# Substitutions in a nanobody against a gp53-like domain

An aspartate in a loop of the target, a gp53-like domain-containing protein from Enterobacterales, offers hydrogen bonds through both side chain and backbone. The binder facing it is a nanobody.

Target sequence: MANLIRNGIKRNKIPINLGFGQSVAREGYLIWPGGLILQWGTLTGDQGNLGAGYPIAFKERAFQVFTSMNDKTAGAVDGITLYVPAANLANKTSLIALNKGKDLQGTVTASYFVIGK

Starting nanobody: AVQLQASGGGFVQPGGSLRLSCAASGFTFYPFSDNWFRQAPGKEREFVSEIVLADGSTYYADSVKGRFTISRDNSKNTVYLQMNSLRAEDTATYYCAKLGAKYPGRPAYLYWGQGTQVTVSS

Folding the sequences together gives this model.
């Protein structure tokens, strides 16, 4: 701590780029040191079968995916189960979540959060 | 709306080959990727293959890698799945799906097609 301030070096001029690449918005990503990539966004599709393109491609694959249905005003739907097929986690560029329930009326959306590298 | 129909299914012996196709109609469509899925009776739908339109990158489920090849004819808006060295476990209804937007600047949307039956039996 005592050596943080010297002539010609000020704390507010230290580069903030201590992390890896990122785009922080409604849909975005964060690359952590060591290569872990966190991504989030919106899934949309027919009859509750939903898809999205990731903001950036994973280098290897997705490891874990979390989804939550967004608020909807189209037709009432009792209970919705979305699942991500295990093989889809190998896709570096896109996410698909399949509806195990009955076909839905109207447009449905969900939010996703995905961790991989 | 976008309409998709997979075709080219049929009966084939183990070790045989089939080529599936999926044409889109009813459209203005800005595709991001084309996908194949399959579903055997009593089983969940499973991912088979994807082709990314922007750079042509392809992805395959481990169970089909080396045997199946996805390809696309952009001029016909048609995606193909060449299936070689077919096995009994490849028996399923095969579906195509397209991830894309109907208009520029709109979010991607997953469109599903009707399936085609593939039966591999000796």
């Amino acid at each position: 701590m005592a050596n943080l301030i010297r002539n010609g070096i000020k704390r507010n001029k230290i580069p903030i780029n201590l992390g890896f690449g990122q785009s922080v918005a409604r849909e975005g990503y964060l690359i952590w040191p060591g290569g872990l990539i966190l991504q989030w966004g919106t899934l949309t599709g027919d009859q509750g079968n939903l898809g999205a393109g990731y903001p950036i491609a994973f280098k290897e694959r997705a490891f874990q995916v979390f989804t939550s249905m967004n608020d909807k005003t189209a037709g009432a739907v009792d209970g919705i189960t979305l699942y991500v097929p295990a093989a889809n986690l190998a896709n570096k560029t896109s996410l698909i979540a399949l509806n195990k329930g009955k076909d839905l009326q109207g447009t449905v959306t969900a939010s996703y959060f995905v961790i991989g590298k | 709306a976008v309409q998709l129909q997979a075709s080219g299914g049929g009966f084939v012996q183990p070790g045989g080959s089939l080529r599936l196709s999926c044409a889109a109609s009813g459209f203005t469509f800005y595709p991001f990727s084309d996908n194949w899925f399959r579903q055997a009776p009593g089983k969940e739908r499973e991912f088979v293959s994807e082709i990314v339109l922007a750079d042509g990158s392809t992805y395959y489920a481990d169970s089909v890698k080396g045997r199946f090849t996805i390809s696309r004819d952009n001029s016909k808006n048609t995606v193909y799945l060449q299936m070689n060295s077919l096995r009994a476990e490849d028996t399923a209804t095969y579906y195509c799906a397209k991830l894309g937007a109907k208009y520029p600047g709109r979010p991607a949307y997953l469109y599903w097609g009707q399936g085609t039956q593939v039966t591999v039996s000796s």

That aspartate is target Asp46; numbering runs sequentially along each chain, without an antibody scheme. All structures and outcomes here are computed, not measured in a laboratory. Each variant is built on and compared with the current lead, initially the starting nanobody.

## p.Leu110Ile

Problem: Is p.Leu110Ile harmful or helpful to the complex?

Solution: Very harmful, by prediction. In CDR3, Leu110 pairs its backbone with target Thr44 and Asp46 and rests against target Asn49, Leu50 and Ile96. Isoleucine yields no reliable pose, perhaps because branching beside the backbone disturbs this fit.

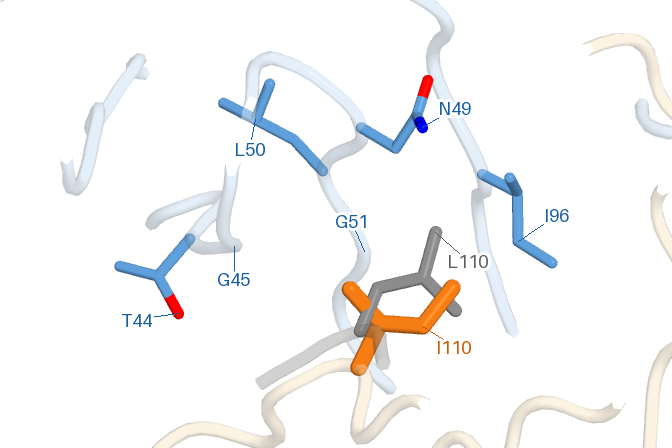
Binder p.Leu110Ile, old side chain gray and new orange, with target Thr44, Leu50 and Ile96 in blue. Here and below, any dashes link polar atoms that lie close in one sampled model; a bond that most other predictions lack is treated as absent in the text.

## p.Tyr59Arg/p.Tyr109Phe/p.Leu110Gly

Problem: With these substitutions, would the binder hold on more firmly?

Solution: No, far less firmly in the model. Binder Tyr59, in CDR2, lies against target Lys92 and Thr93, while binder Tyr109 hydrogen-bonds to target Gly45 and Asp46. The variant cannot be placed confidently; the added charge, missing hydroxyls or deleted leucine side chain could each contribute.

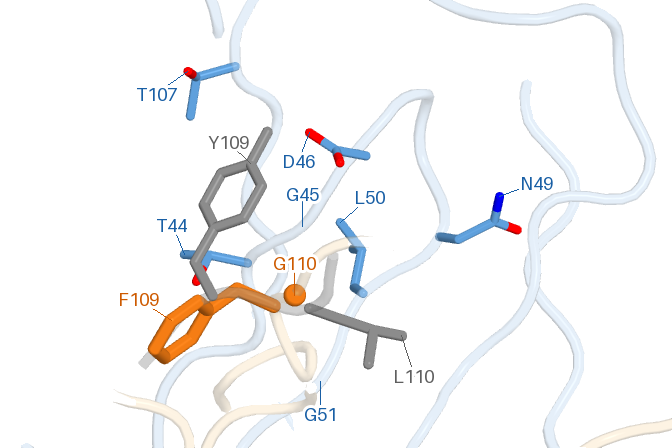
Binder p.Tyr109Phe/p.Leu110Gly, overlaid on the earlier pose, with target Thr44, Asp46 and Leu50.

## p.Leu99Ile

Problem: If p.Leu99Ile were the only difference, would binding remain the same?

Solution: No, predicted binding decreases. CDR3's Leu99 covers target strand residues Gly51 and Ala52. Its equally hydrophobic isomer leaves the pose uncertain, suggesting that shape matters against these small residues.

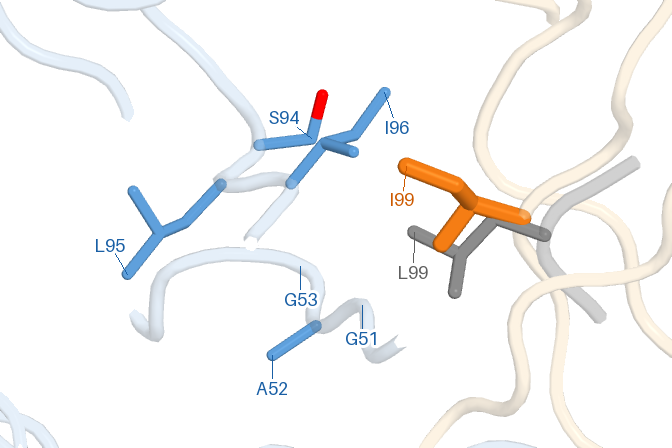
Binder p.Leu99Ile with target Gly51, Ala52 and Ile96.

## p.Glu50Gln/p.Val52Leu/p.Leu110Phe

Problem: Which way do these substitutions shift affinity?

Solution: Predicted affinity drops steeply. In CDR2, Glu50 hydrogen-bonds to target Ser94 and Val52 meets target Thr93. No dependable complex emerges for the variant. Phenylalanine may crowd binder position 110, but its effect is not isolated.

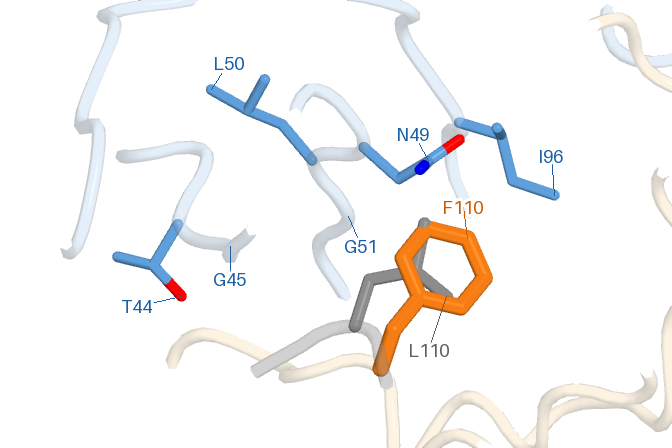
Binder p.Leu110Phe with target Asn49, Leu50 and Ile96.

## p.Glu50His

Problem: Is p.Glu50His a stronger or weaker candidate?

Solution: Stronger by prediction, and it becomes the current lead. Binder position 50 trades its bond to target Ser94 for packing against target Asn88 and a hydrogen bond to target Asn91. Binder Phe47 leaves those asparagines and gains target Pro85, while binder Glu44 reaches target Lys100. Giving the asparagines a polar partner may help, as may the wider rearrangement.

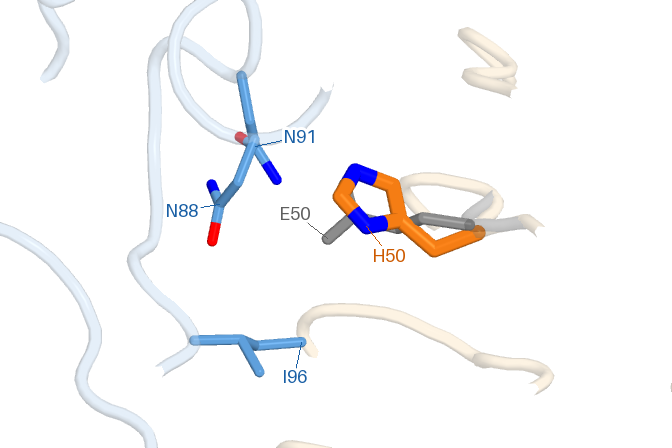
Binder p.Glu50His, with the old binder overlaid on the new pose, beside target Asn88 and Asn91.

## p.Tyr109Phe/p.Leu110Ile/p.Tyr111Phe

Problem: Do these CDR3 substitutions leave binding unchanged?

Solution: No, computed binding falls sharply, and the pose is unresolved. Binder Tyr111 only grazes target Asp46, so likelier causes are the hydroxyl lost from binder Tyr109 and the isoleucine, already unfavorable alone.

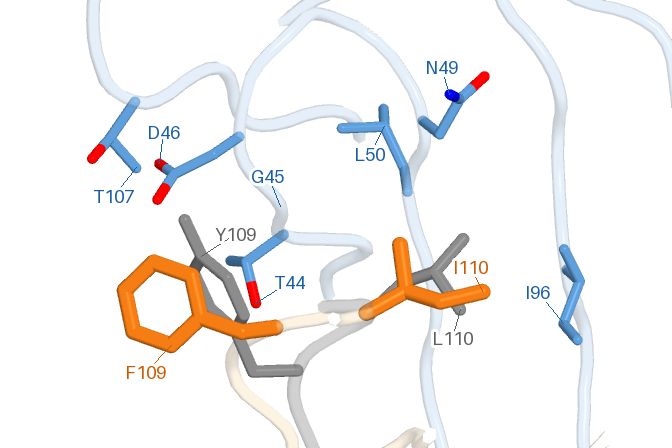
Binder p.Tyr109Phe/p.Leu110Ile with target Thr44, Gly45 and Asp46.

## p.Phe32Leu/p.His50Glu/p.Ala101Arg

Problem: Is this combination harmful or helpful?

Solution: Helpful in the model, and all three substitutions carry forward. In CDR1, Phe32 contacts target Gly53 and Ser94, whereas leucine only brushes that glycine. So does CDR3's Arg101, where alanine has no steady contact. The restored binder Glu50 now hydrogen-bonds to target Asn88 and Asn91, keeping their polar partner. No single substitution can take the credit.

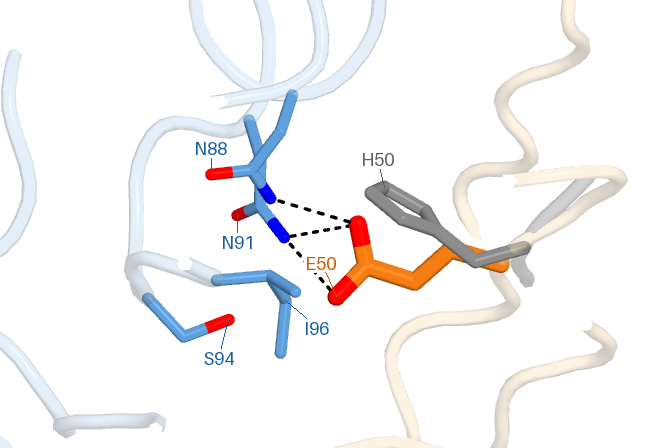
Binder p.His50Glu with target Asn88, Asn91 and Ser94.

## p.Leu99Gln/p.Arg101His/p.Tyr111Arg

Problem: Would these CDR3 substitutions tighten the hold?

Solution: No, the predicted hold is much looser, with no trustworthy pose. Binder Arg101 and Tyr111 make only glancing contacts, so suspicion falls on polar glutamine replacing the leucine over target Gly51 and Ala52.

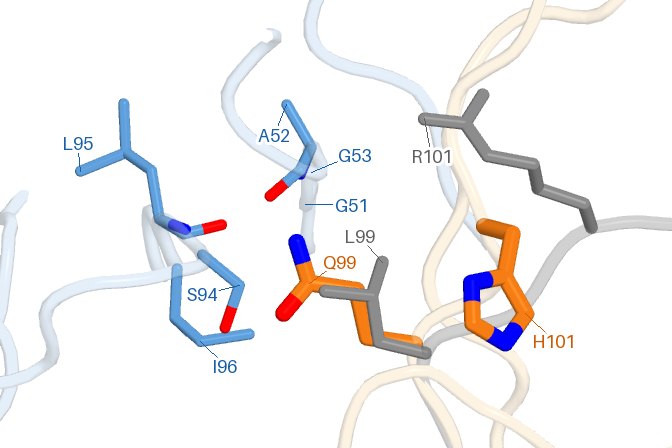
Binder p.Leu99Gln/p.Arg101His, overlaid on the earlier pose, with target Gly51, Ala52 and Gly53.

## p.Tyr109Ala/p.Leu110Asn/p.Tyr111Leu

Problem: With only these differences, would binding stay the same?

Solution: No, it is expected to decrease greatly, and no clear pose forms. Alanine removes the ring lying along target Thr44 to Asp46, and asparagine offers an amide to hydrophobic target Leu50 and Ile96. Either could be costly.

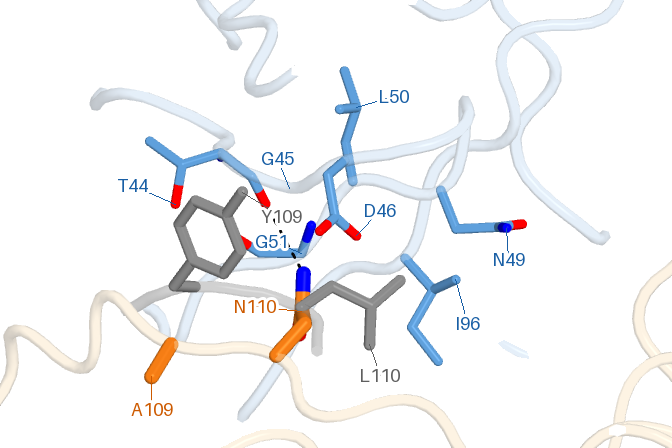
Binder p.Tyr109Ala/p.Leu110Asn with target Asp46, Leu50 and Ile96.

## p.Leu32His/p.Ser33Thr/p.Val52His

Problem: In which direction does this set move affinity?

Solution: Downward, the model predicts. Binder His52 hydrogen-bonds to target Asn91, which valine merely skims. In CDR1, His32 loses the light touch on target Gly53, and Thr33 makes only faint contacts. These changes do not clearly explain the decline.

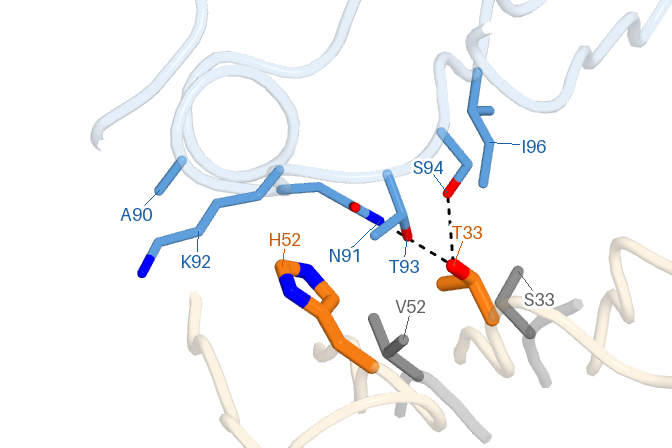
Binder p.Ser33Thr/p.Val52His with target Asn91, Thr93 and Ser94.

## p.Val52Thr/p.Leu99Phe/p.Tyr109Lys

Problem: Is this variant a stronger or weaker candidate?

Solution: Much weaker, as computed, and its placement is uncertain. Phenylalanine may be too bulky against target Gly51 and Ala52, and lysine, though opposite in charge to target Asp46, lacks tyrosine's flat ring. Neither effect is separable from threonine's.

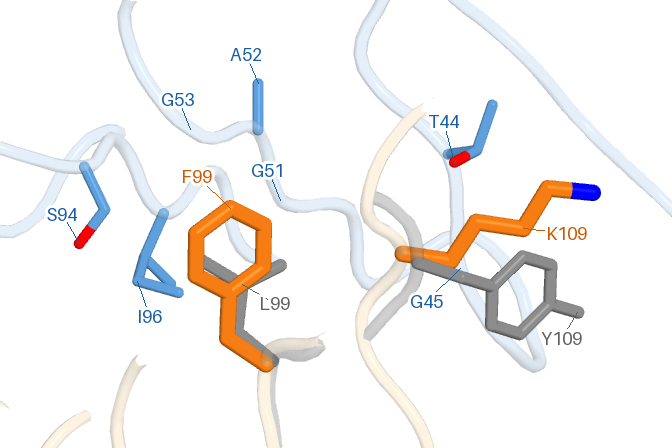
Binder p.Leu99Phe/p.Tyr109Lys, overlaid on the earlier pose, with target Thr44, Gly51 and Ala52.

## p.Tyr109Leu

Problem: Does p.Tyr109Leu leave binding unchanged?

Solution: No, predicted binding plunges, with no convincing pose. Binder Tyr109 both lies along and hydrogen-bonds to target Gly45 and Asp46. Leucine's side chain cannot form such bonds, so hydrophobicity alone seems insufficient.

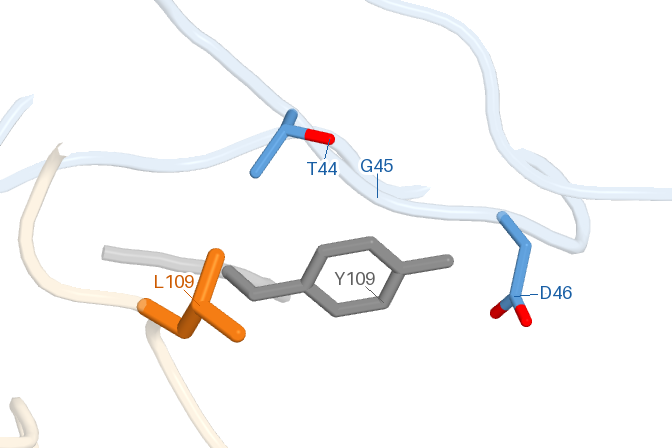
Binder p.Tyr109Leu with target Thr44, Gly45 and Asp46.

## p.Val52Asn

Problem: Does p.Val52Asn harm or help the complex?

Solution: It is predicted to help, and becomes the current lead. Where valine only brushes target Asn91 and Thr93, asparagine hydrogen-bonds to both, and binder Asn35 gains contact with target Ile96. A compact amide, able to donate and accept hydrogen bonds, plausibly suits this polar loop.

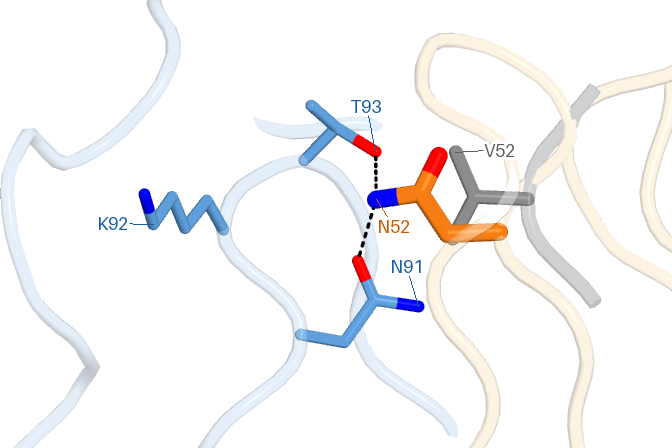
Binder p.Val52Asn with target Asn91, Lys92 and Thr93.

## p.Asn52Glu/p.Leu53Ala/p.Tyr109Arg

Problem: Would this variant grip more firmly?

Solution: No, far less firmly by prediction. Binder Arg109 forms a salt bridge with target Asp46, but binder Leu110 and Trp112 lose their backbone bonds to that aspartate. Binder Glu52 keeps the hydrogen bond to target Thr93 but not Asn91, and binder position 53 stays disengaged. The charge pair apparently cannot offset the losses.

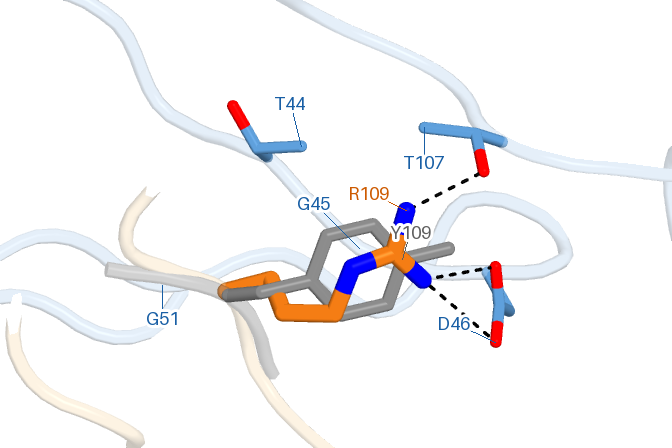
Binder p.Tyr109Arg with target Thr44, Asp46 and Thr107.

## p.Tyr109Leu, alongside binder Asn52

Problem: If p.Tyr109Leu alone distinguished a variant from the current lead, would binding hold steady?

Solution: No, modelled binding again decreases greatly. This time a pose emerges: leucine touches target Thr44 but loses tyrosine's contacts with target Gly45 and Asp46, supporting the value of the ring and hydroxyl.

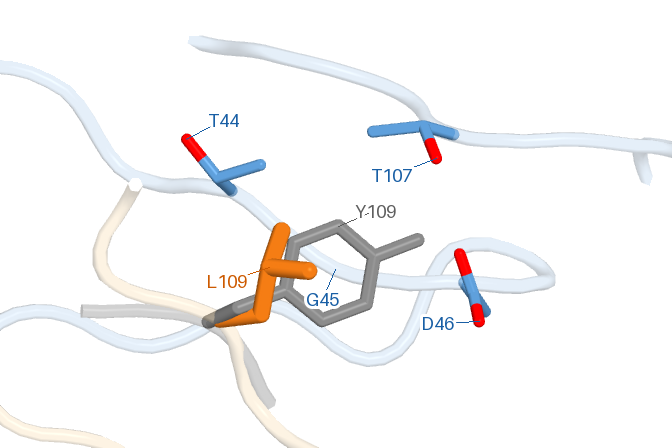
Binder p.Tyr109Leu with target Thr44, Asp46 and Thr107.

## p.Tyr30Arg

Problem: Which way does p.Tyr30Arg shift affinity?

Solution: Neither way appreciably, by prediction, so the current lead stays. Neither residue at this CDR1 position contacts the target steadily, which probably explains the tolerance.

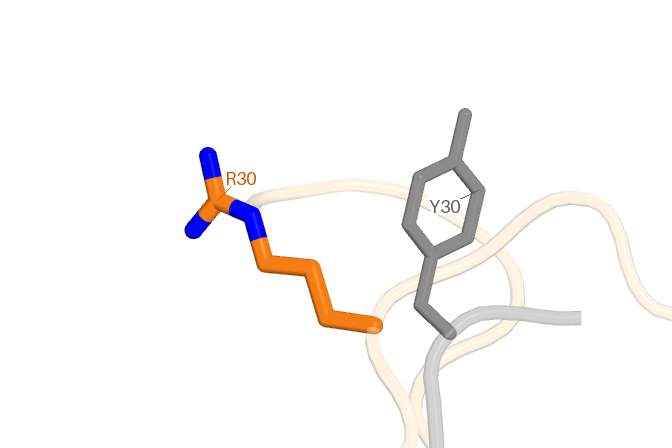
Binder p.Tyr30Arg, with no target residue close enough to draw.

## p.Ala54Ser

Problem: Does p.Ala54Ser make a stronger or weaker candidate?

Solution: Neither; it is modelled as roughly equivalent and is not kept. Both CDR2 side chains just graze target Thr93. Binder Arg45 loses its hydrogen bond to target Asn49 at no evident cost.

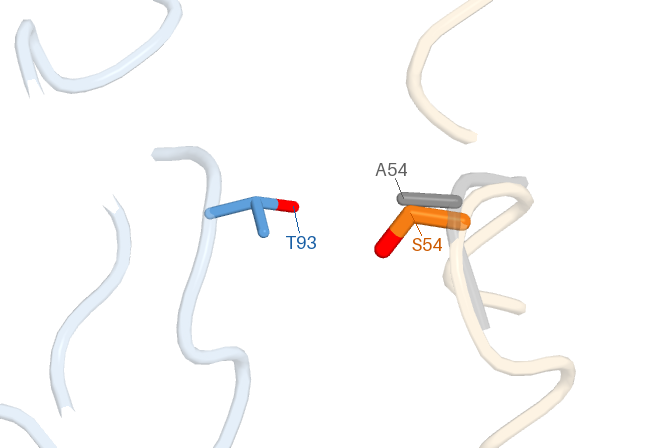
Binder p.Ala54Ser with target Thr93.

## p.Asn52Phe

Problem: Does p.Asn52Phe leave binding unchanged?

Solution: No, computed binding goes far down, without a reliable pose. Phenylalanine cannot reproduce the amide's hydrogen bonds to target Asn91 and Thr93, and may crowd their loop.

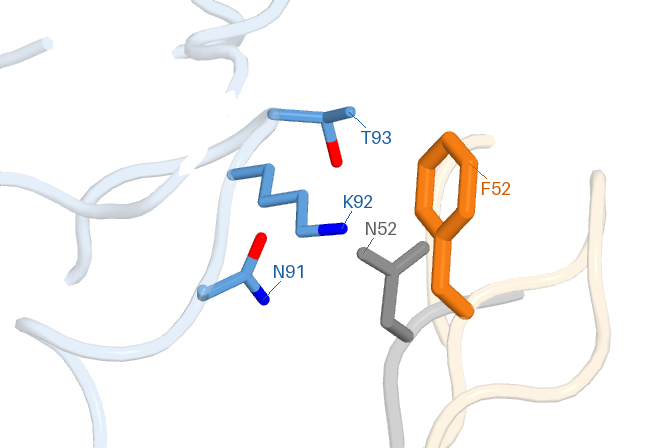
Binder p.Asn52Phe with target Asn91, Lys92 and Thr93.

## What this target wants

The best design overall carries p.Phe32Leu/p.Val52Asn/p.Ala101Arg. Its interface is confidently modelled, and its predicted binding is far better than the starting nanobody's.

Final nanobody: AVQLQASGGGFVQPGGSLRLSCAASGFTFYPLSDNWFRQAPGKEREFVSEINLADGSTYYADSVKGRFTISRDNSKNTVYLQMNSLRAEDTATYYCAKLGRKYPGRPAYLYWGQGTQVTVSS

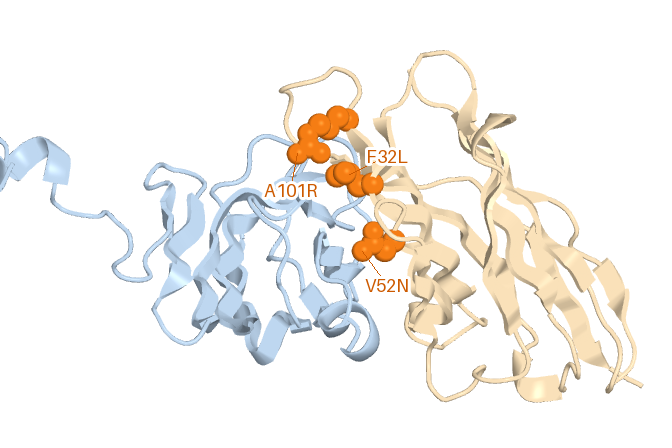
The final complex, target pale blue and binder pale orange, with side chains differing from the start as orange spheres.

In CDR3, the predictions favor Tyr109 for packing and hydrogen bonding around target Asp46, Leu110 for backbone pairing and hydrophobic contact with target Leu50 and Ile96, and Leu99 over target Gly51 and Ala52.

In CDR2, they favor polar partners: glutamate or histidine at 50 for target Asn88 and Asn91, and asparagine at 52 for target Asn91 and Thr93. The binder's framework adds aromatic packing from Phe37, Phe47 and Trp112, and salt bridges from Glu44 and Arg45 to target Lys100 and Asp103, though no variant tests these.

The predictions disfavor isoleucine at binder positions 99 and 110, leucine at 109 and phenylalanine at 52. Every combination altering binder Leu99, Tyr109 or Leu110 also fares poorly, whereas peripheral positions 30 and 54 tolerate the substitutions tried.